Sequence variants of a minibinder against a PemK/MazF family toxin

The target is a type II toxin-antitoxin system PemK/MazF family toxin from Fructilactobacillus.

Target sequence: MTDEYIPKQKDIIYLDFDPQSGLEIKKRRPALVLSKGDYSERTGLVAVTPITHGQKNHVTSITVKGKEIDGYVNALQFYTFGFRTRHAQYVEKISNRVFIKVMNVIRQIF

Starting binder sequence: SEEEKIKSLALDLVMFITIQARQAKSPEQIRQLGRTFHSGMSRLTALLKDKRLKNRLSGVMKRLKPKLKKITRKELLAFIKEVRDIVKS

Structure prediction before any mutation:
């Protein structure tokens, strides 16, 4: 029986990211969870795409609007991390409509 | 079934790591992906009840583990493909 948060599809979470440019201090950022809860529970891993602000810079950028968090995701730019060691924290869940758009882009590469 | 669910999750892990391995920009990122793949796949393999499938995947993980310190993108993708082929067989 688990008493810890397990990330689930469509969750927006905060978690610690490694800096892209080096071995600097970890940075907490919001991200959209792509992986299923069963995946995370059984692997200890979560697949996420960071939610960023600023202009769309790719055709695969998709607008995410939640109650707490808004921004853009690039569905082709995602990461797989251990979610406990990166202190994943639930924020909210997005609508199916937005998530389907993200997954449609991802499915095009498989 | 529970076994089919575990196989589906294995294919999800294969998919996520394959995409990331193709996009990785440094050898360190590849080595981290290798460790992540080995860790996640080993956990899934331990849950399998089909002993033939479990033994085949465990064998691959055993061969992968000593290579993790210096694994290249090409080697990692080959191990991932081997796992995928075993799961789909």
């Amino acid at each position: 029986m688990t008493d810890e948060y397990i990330p689930k599809q469509k969750d927006i979470i905060y978690l610690d990211f490694d800096p892209q440019s080096g071995l600097e201090i970890k940075k907490r950022r919001p991200a959209l969870v792509l992986s299923k809860g069963d995946y995370s529970e059984r692997t200890g891993l979560v697949a996420v795409t960071p939610i960023t602000h600023g202009q769309k810079n790719h055709v695969t950028s998709i607008t995410v609007k939640g109650k707490e968090i808004d921004g853009y995701v690039n569905a082709l730019q995602f990461y797989t991390f251990g979610f406990r060691t990166r202190h994943a924290q639930y924020v909210e869940k997005i609508s199916n409509r937005v998530f389907i758009k993200v997954m449609n882009v991802i499915r095009q590469i498989f | 079934s529970e076994e089919e669910k575990i196989k589906s999750l294995a294919l999800d892990l294969v998919m996520f790591i394959t995409i990331q391995a193709r996009q990785a920009k440094s050898p360190e990122q590849i080595r981290q992906l290798g460790r992540t793949f080995h860790s996640g796949m080993s956990r899934l393999t331990a849950l399998l009840k089909d002993k033939r499938l479990k033994n085949r995947l465990s064998g691959v993980m055993k061969r992968l583990k000593p290579k993790l310190k210096k694994i290249t993108r090409k080697e990692l993708l080959a191990f991932i493909k081997e796992v995928r082929d075993i799961v789909k067989s």

All structures and substitution effects described here are computed predictions, not measurements.

1. L44->S, in helix 2 of the binder, scores far below the starting design, which serves as the first parent. L44 rests against target R42 and T43, and with serine there the binder has no reliable placement on the target. Serine is short and polar, so the likely cost is the loss of nonpolar packing against these residues. The parent is kept.

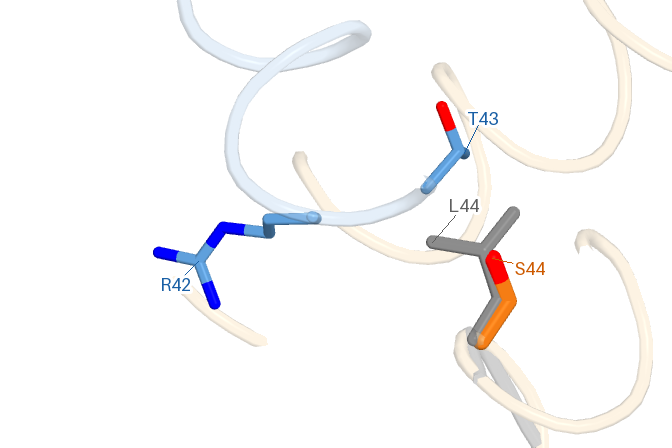
L44->S laid onto the parent's pose, with the old side chain in gray, the new one in orange and target R42 and T43 in blue. In every panel, a dashed line is a polar contact in that particular model; some don't hold up in repeat predictions, and the text doesn't count them.

2. With Q20->E in helix 1, predicted affinity is much lower. Binder Q20 lies against target F78 and Y79 and hydrogen bonds to both the backbone and the side chain of target T80. The variant yields no dependable complex. Glutamate has nearly the same shape, but it cannot donate a hydrogen bond as the amide does, and its charge is probably costly to bury. Q20 stays.

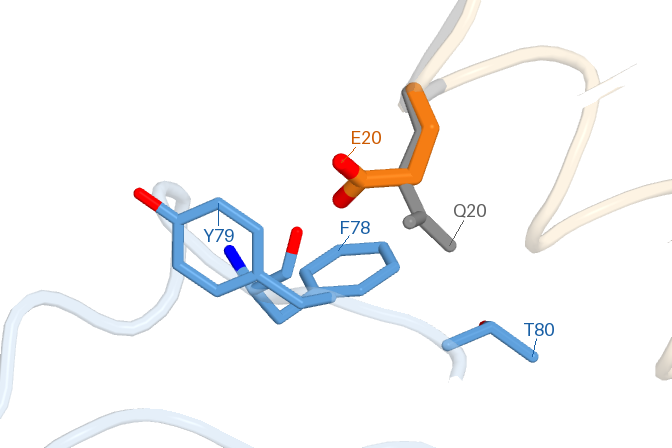
Q20->E overlaid on the parent's pose, beside target F78, Y79 and T80.

3. F16->L, in helix 1, is predicted to be helpful. F16 contacts target S35, Y39, A47 and F78, and leucine keeps all of these except S35. An aliphatic side chain thus appears able to serve this largely hydrophobic patch, although the contacts do not show why it does better here. This variant becomes the parent.

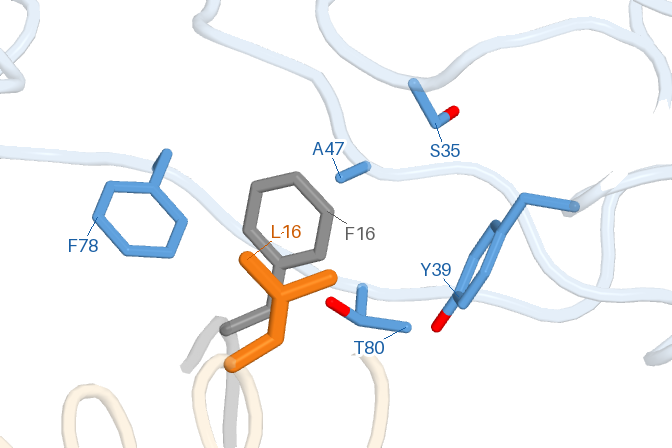
F16->L among target S35, Y39, A47, F78 and T80.

4. Together, L9->D and L13->W in helix 1 are expected to hurt badly. In the parent, L9 touches target Y39 and R42, while L13 touches target Y39 and L45. The variant cannot be placed with confidence. Aspartate may spoil the nonpolar cover over Y39, and tryptophan may be too large for its site, but their effects cannot be separated. Both leucines are retained.

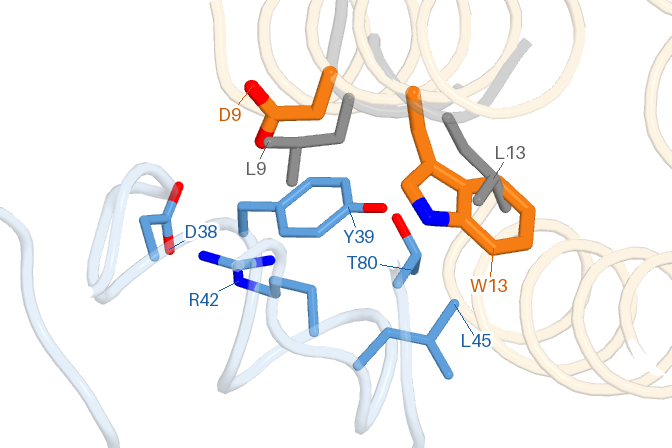
L9->D and L13->W laid onto the parent's pose, with target D38, Y39, R42, L45 and T80.

5. The pair I6->W in helix 1 and T36->I in helix 2 scores about level with the parent. Binder I6 only grazes target R42, and tryptophan finds no lasting contact. Isoleucine at 36 meets target L45 and T80, as threonine does, while binder L13 loses touch with target L45. Neither new side chain gains a partner, which fits the unchanged result. Neither is carried forward.

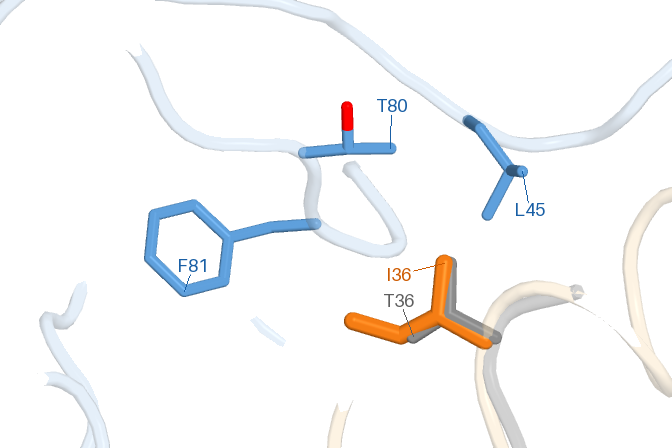
T36->I next to target L45, T80 and F81.

6. Predicted binding is far weaker with K5->Y and Q20->H, both in helix 1. The parent's K5 sits near the like charge of target R42, and its Q20 contacts target F78, Y79 and T80, hydrogen bonding to the last. No trustworthy binding mode emerges for the variant. A histidine ring may be unable to reproduce the amide's bonding geometry, though the tyrosine could also contribute. The parent stands.

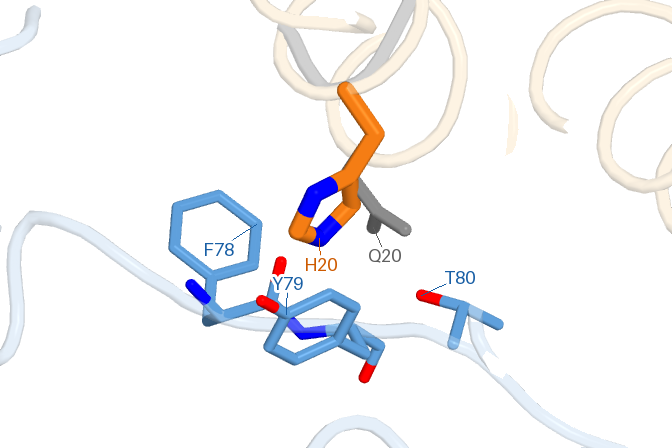
Q20->H superimposed on the parent's pose, with target F78, Y79 and T80.

7. Q20->R on its own is predicted to be very harmful. The parent's glutamine hydrogen bonds to target T80, whereas the arginine variant has no well-defined position on the target. Arginine can donate hydrogen bonds, but it is longer, charged and lacks the amide oxygen. Taken with the glutamate result, this suggests that the target strand needs a neutral partner of glutamine's length. Q20 is kept.

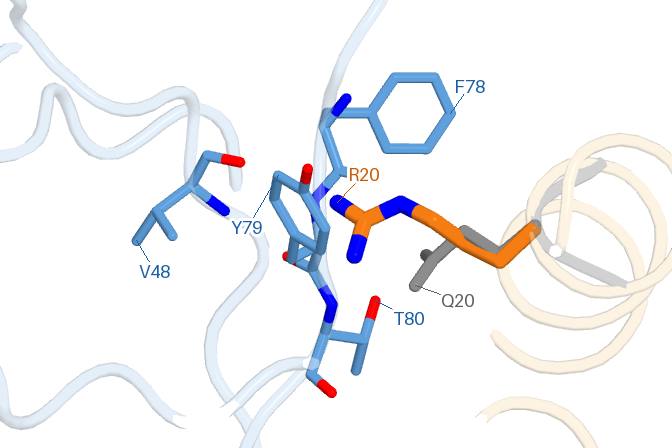
Q20->R laid onto the parent's pose, near target V48, F78, Y79 and T80.

8. For L16->P, predicted affinity is far lower. L16 fills the patch formed by target Y39, A47 and F78, and with proline the modelled complex becomes uncertain. Proline lacks the backbone NH that a helix needs, so it probably distorts the middle of helix 1 as well as removing the packing. It is not adopted.

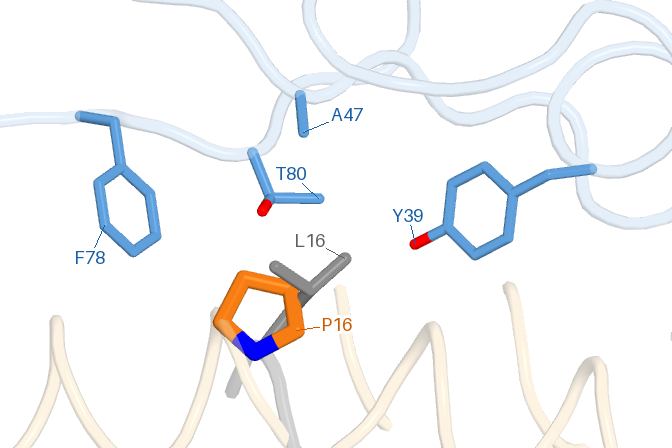
L16->P with target Y39, A47, F78 and T80.

9. Q29->K, in helix 2, scores below the parent. Binder Q29 just brushes the target's own Q20, and lysine makes equally faint contact with target Y79 and F81. Elsewhere, binder L16 loses its contact with target A47. A small shift in the core of the interface may be responsible, but these marginal contacts give no firm explanation. Q29 remains.

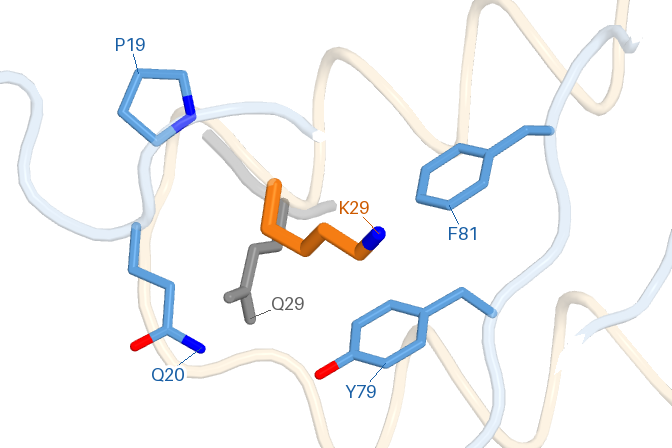
Q29->K near target P19, Q20, Y79 and F81.

10. Combining Q29->K with Q32->E, also in helix 2, makes predicted binding much weaker than the parent's. K29 again skims target Y79 and F81. Binder Q32 lightly touches target P19, Q20 and R86, whereas glutamate forms a salt bridge with R86 but also approaches the negative charge of target D18. The drop exceeds that of Q29->K alone, so in this background the repulsion may outweigh the new bridge. Both substitutions are dropped.

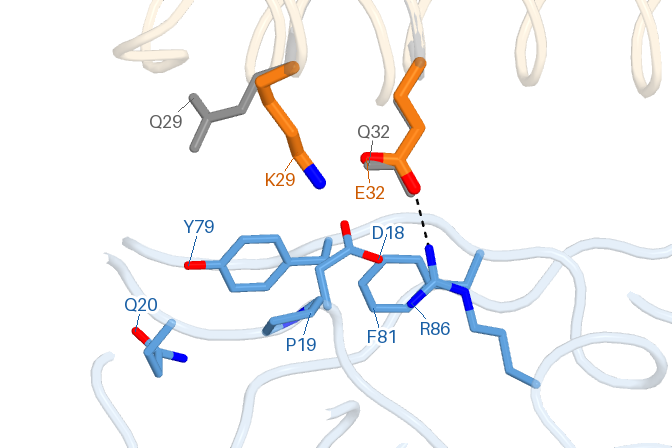
Q32->E and Q29->K with target D18, P19, Q20, Y79, F81 and R86.

11. L13->V, in helix 1, is predicted to be harmless, with no clear gain. Valine keeps leucine's contact with target Y39 and trades target L45 for T43. Binder L16 also slips away from target A47, and binder Q23 loses its hydrogen bond to the backbone of target L76. The smaller hydrophobic side chain seems adequate despite these adjustments. The parent is unchanged.

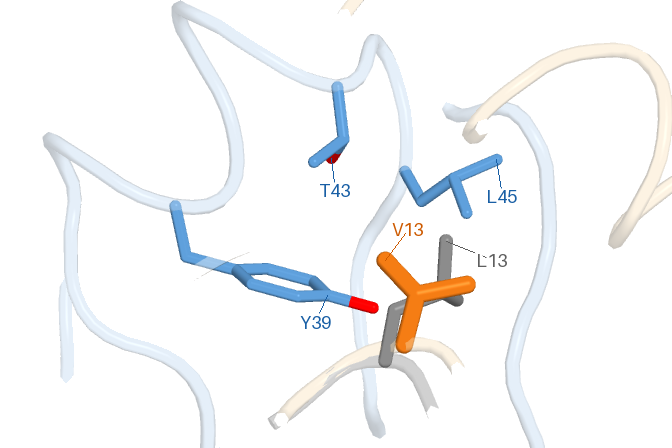
L13->V beside target Y39, T43 and L45.

12. A variant carrying Q32->I and T36->F in helix 2 scores far below the parent. Binder Q32 has only glancing contacts with target P19, Q20 and R86, while T36 sits against target L45 and T80. With both replaced, the binder is not reliably docked. Phenylalanine may fit poorly against the target strand, or isoleucine may suit the polar surroundings of 32 badly. The pair leaves this open and is set aside.

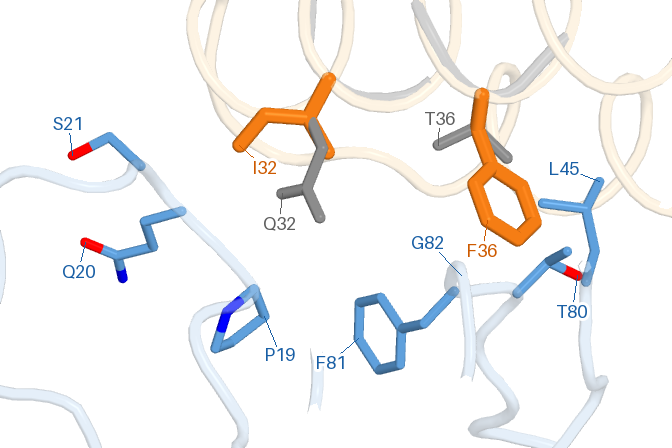
T36->F and Q32->I overlaid on the parent's pose, with target P19, Q20, S21, L45, T80, F81 and G82.

13. L13->I is expected to hurt. Isoleucine retains leucine's contacts with target Y39 and L45 and adds target T43, while binder L16 loses target A47. The contacts do not explain the decline: valine also branches next to the backbone and also costs the A47 contact, yet it is tolerated. L13 stays.

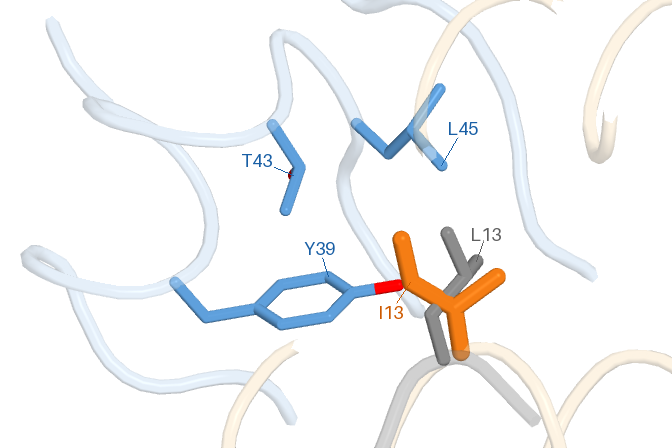
L13->I against target Y39, T43 and L45.

14. With E2->Q and I19->W in helix 1, predicted affinity is about the same. The salt bridge from binder E2 to target R42 becomes a hydrogen bond, and tryptophan covers target F78, I109 and F110, as isoleucine does. Binder Q32 gains contact with target F81, while the L16 contact with target A47 and the Q23 bond to target L76 disappear. Both positions look tolerant, unless opposite effects cancel. The parent is retained.

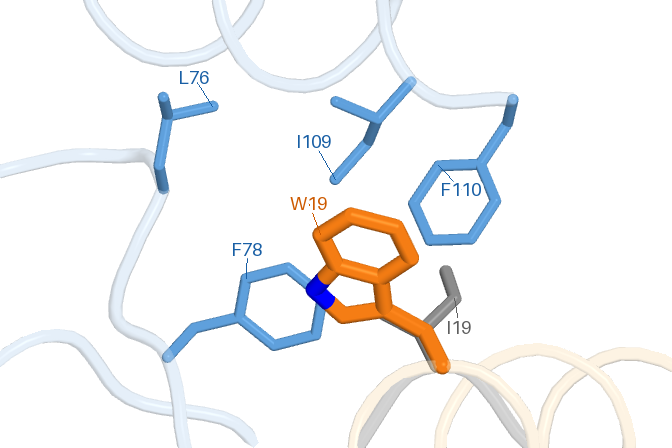
I19->W with target L76, F78, I109 and F110.

15. T36->H, in helix 2, gives stronger predicted binding. Histidine preserves threonine's packing against target L45 and T80, reaches target F81 and hydrogen bonds to the backbone of T80. Binder L13 loses its contact with target L45. The gain plausibly comes from a ring that can both pack and bond to the strand already held by binder Q20. This variant is the new parent, carrying L16 and H36.

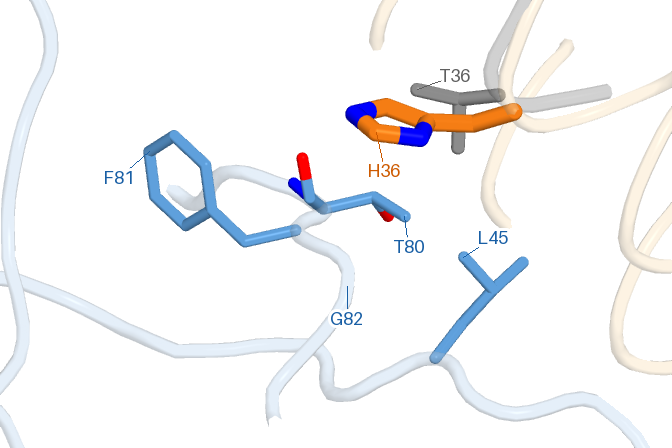
T36->H beside target L45, T80, F81 and G82.

16. L9->G, in helix 1, is predicted to be severely harmful. L9 lies across target D38, Y39 and R42, whereas glycine scarcely reaches Y39. Binder K5 gives up a salt bridge with target D38 and leans on R42, and binder R43 picks up target G44. These new contacts apparently cannot replace the leucine, and glycine may also loosen the helix. L9 is kept.

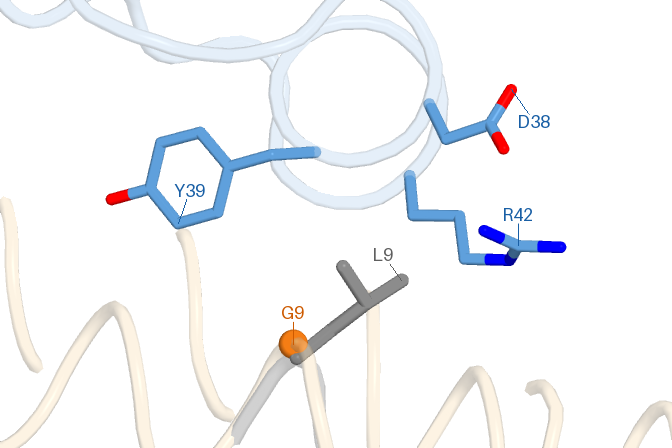
L9->G facing target D38, Y39 and R42.

17. L16->F in helix 1, together with P27->A in helix 2, scores above the parent. L16 here touches target Y39 and F78, and phenylalanine extends this to target L34, S35 and A47. Position 27 makes no stable target contact with either residue. Binder T18 gains target F110, and binder R43 gains a hydrogen bond to the backbone of target R42. Binder K5 is no longer near that arginine's charge, and binder L44 no longer touches it.

Since leucine outscores phenylalanine in variant 3, the preference at 16 may depend on the surrounding sequence, or alanine may help through the shape of helix 2. Neither substitution can be credited alone, and both pass into the new parent.

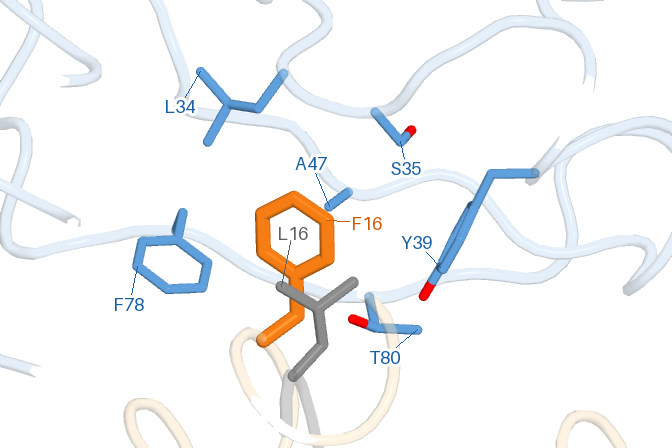
L16->F among target L34, S35, Y39, A47, F78 and T80.

18. Predicted affinity is lower with H36->S. Serine still touches target L45 but loses histidine's packing and backbone hydrogen bond at target T80. Binder Q32 now bonds to that backbone and meets target F81, and binder I6 reaches target R42. However, binder F16 loses target L34, T18 loses target F110, and R43 loses its bond to target R42. Serine seems too short to do histidine's job, and H36 stays.

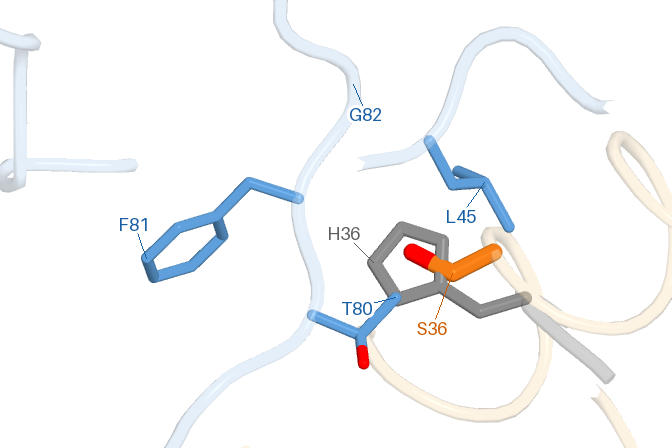
H36->S with target L45, T80, F81 and G82.

19. H36->K is expected to hurt greatly. Histidine sits against target L45 and T80 and bonds to the T80 backbone, while the lysine variant gives no credible arrangement of the two proteins. A flexible, positively charged side chain is probably hard to accommodate next to the nonpolar L45. The parent is kept.

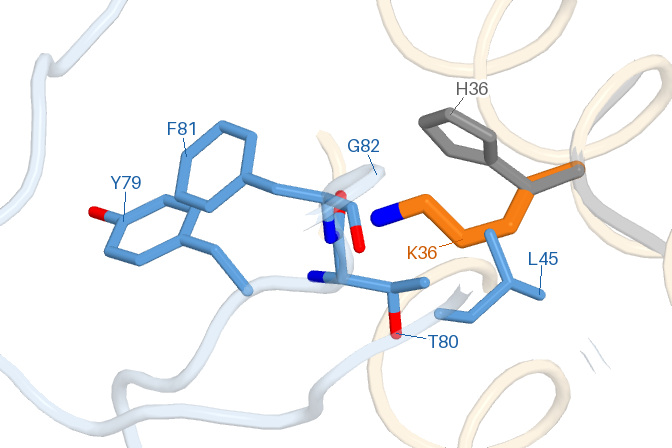
H36->K laid onto the parent's pose, with target L45, Y79, T80, F81 and G82.

The best design overall is variant 17, whose predicted binding is far stronger than that of the starting design and whose interface is modelled with confidence. It differs from the start by P27->A and T36->H, since position 16 has returned to phenylalanine.

Final binder sequence: SEEEKIKSLALDLVMFITIQARQAKSAEQIRQLGRHFHSGMSRLTALLKDKRLKNRLSGVMKRLKPKLKKITRKELLAFIKEVRDIVKS

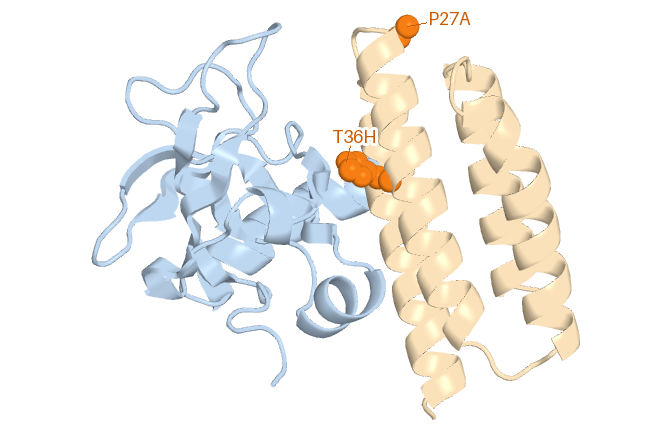
The whole final complex, with the target in pale blue, the binder in pale orange and the side chains changed by P27->A and T36->H as orange spheres.

Against this target, the predictions favor a binder that hydrogen bonds to the strand around target T80 and surrounds those bonds with hydrophobic packing. Glutamine is preferred at binder position 20, where every variant with a replacement scores far lower. Histidine is the favored residue at 36, where it packs and bonds to the same strand. Threonine and serine do less well there, and lysine does much worse.

The favored packing comes from leucine at binder position 9, over target D38, Y39 and R42, and leucine at 44, against target T43. Binder position 16 calls for a sizable hydrophobic side chain between target Y39 and F78, with phenylalanine in the best design and leucine also suitable. Position 13 accepts leucine or valine more readily than isoleucine. Position 19 covers target F78, I109 and F110 with isoleucine, and appears to have room for tryptophan.

The predictions argue against trimming binder L9 to glycine or L44 to serine, putting proline in the middle of helix 1, or placing a charge at 20 or 36. They also disfavor lysine at 29, especially with glutamate at 32, where a salt bridge to target R86 brings the binder's charge close to target D18.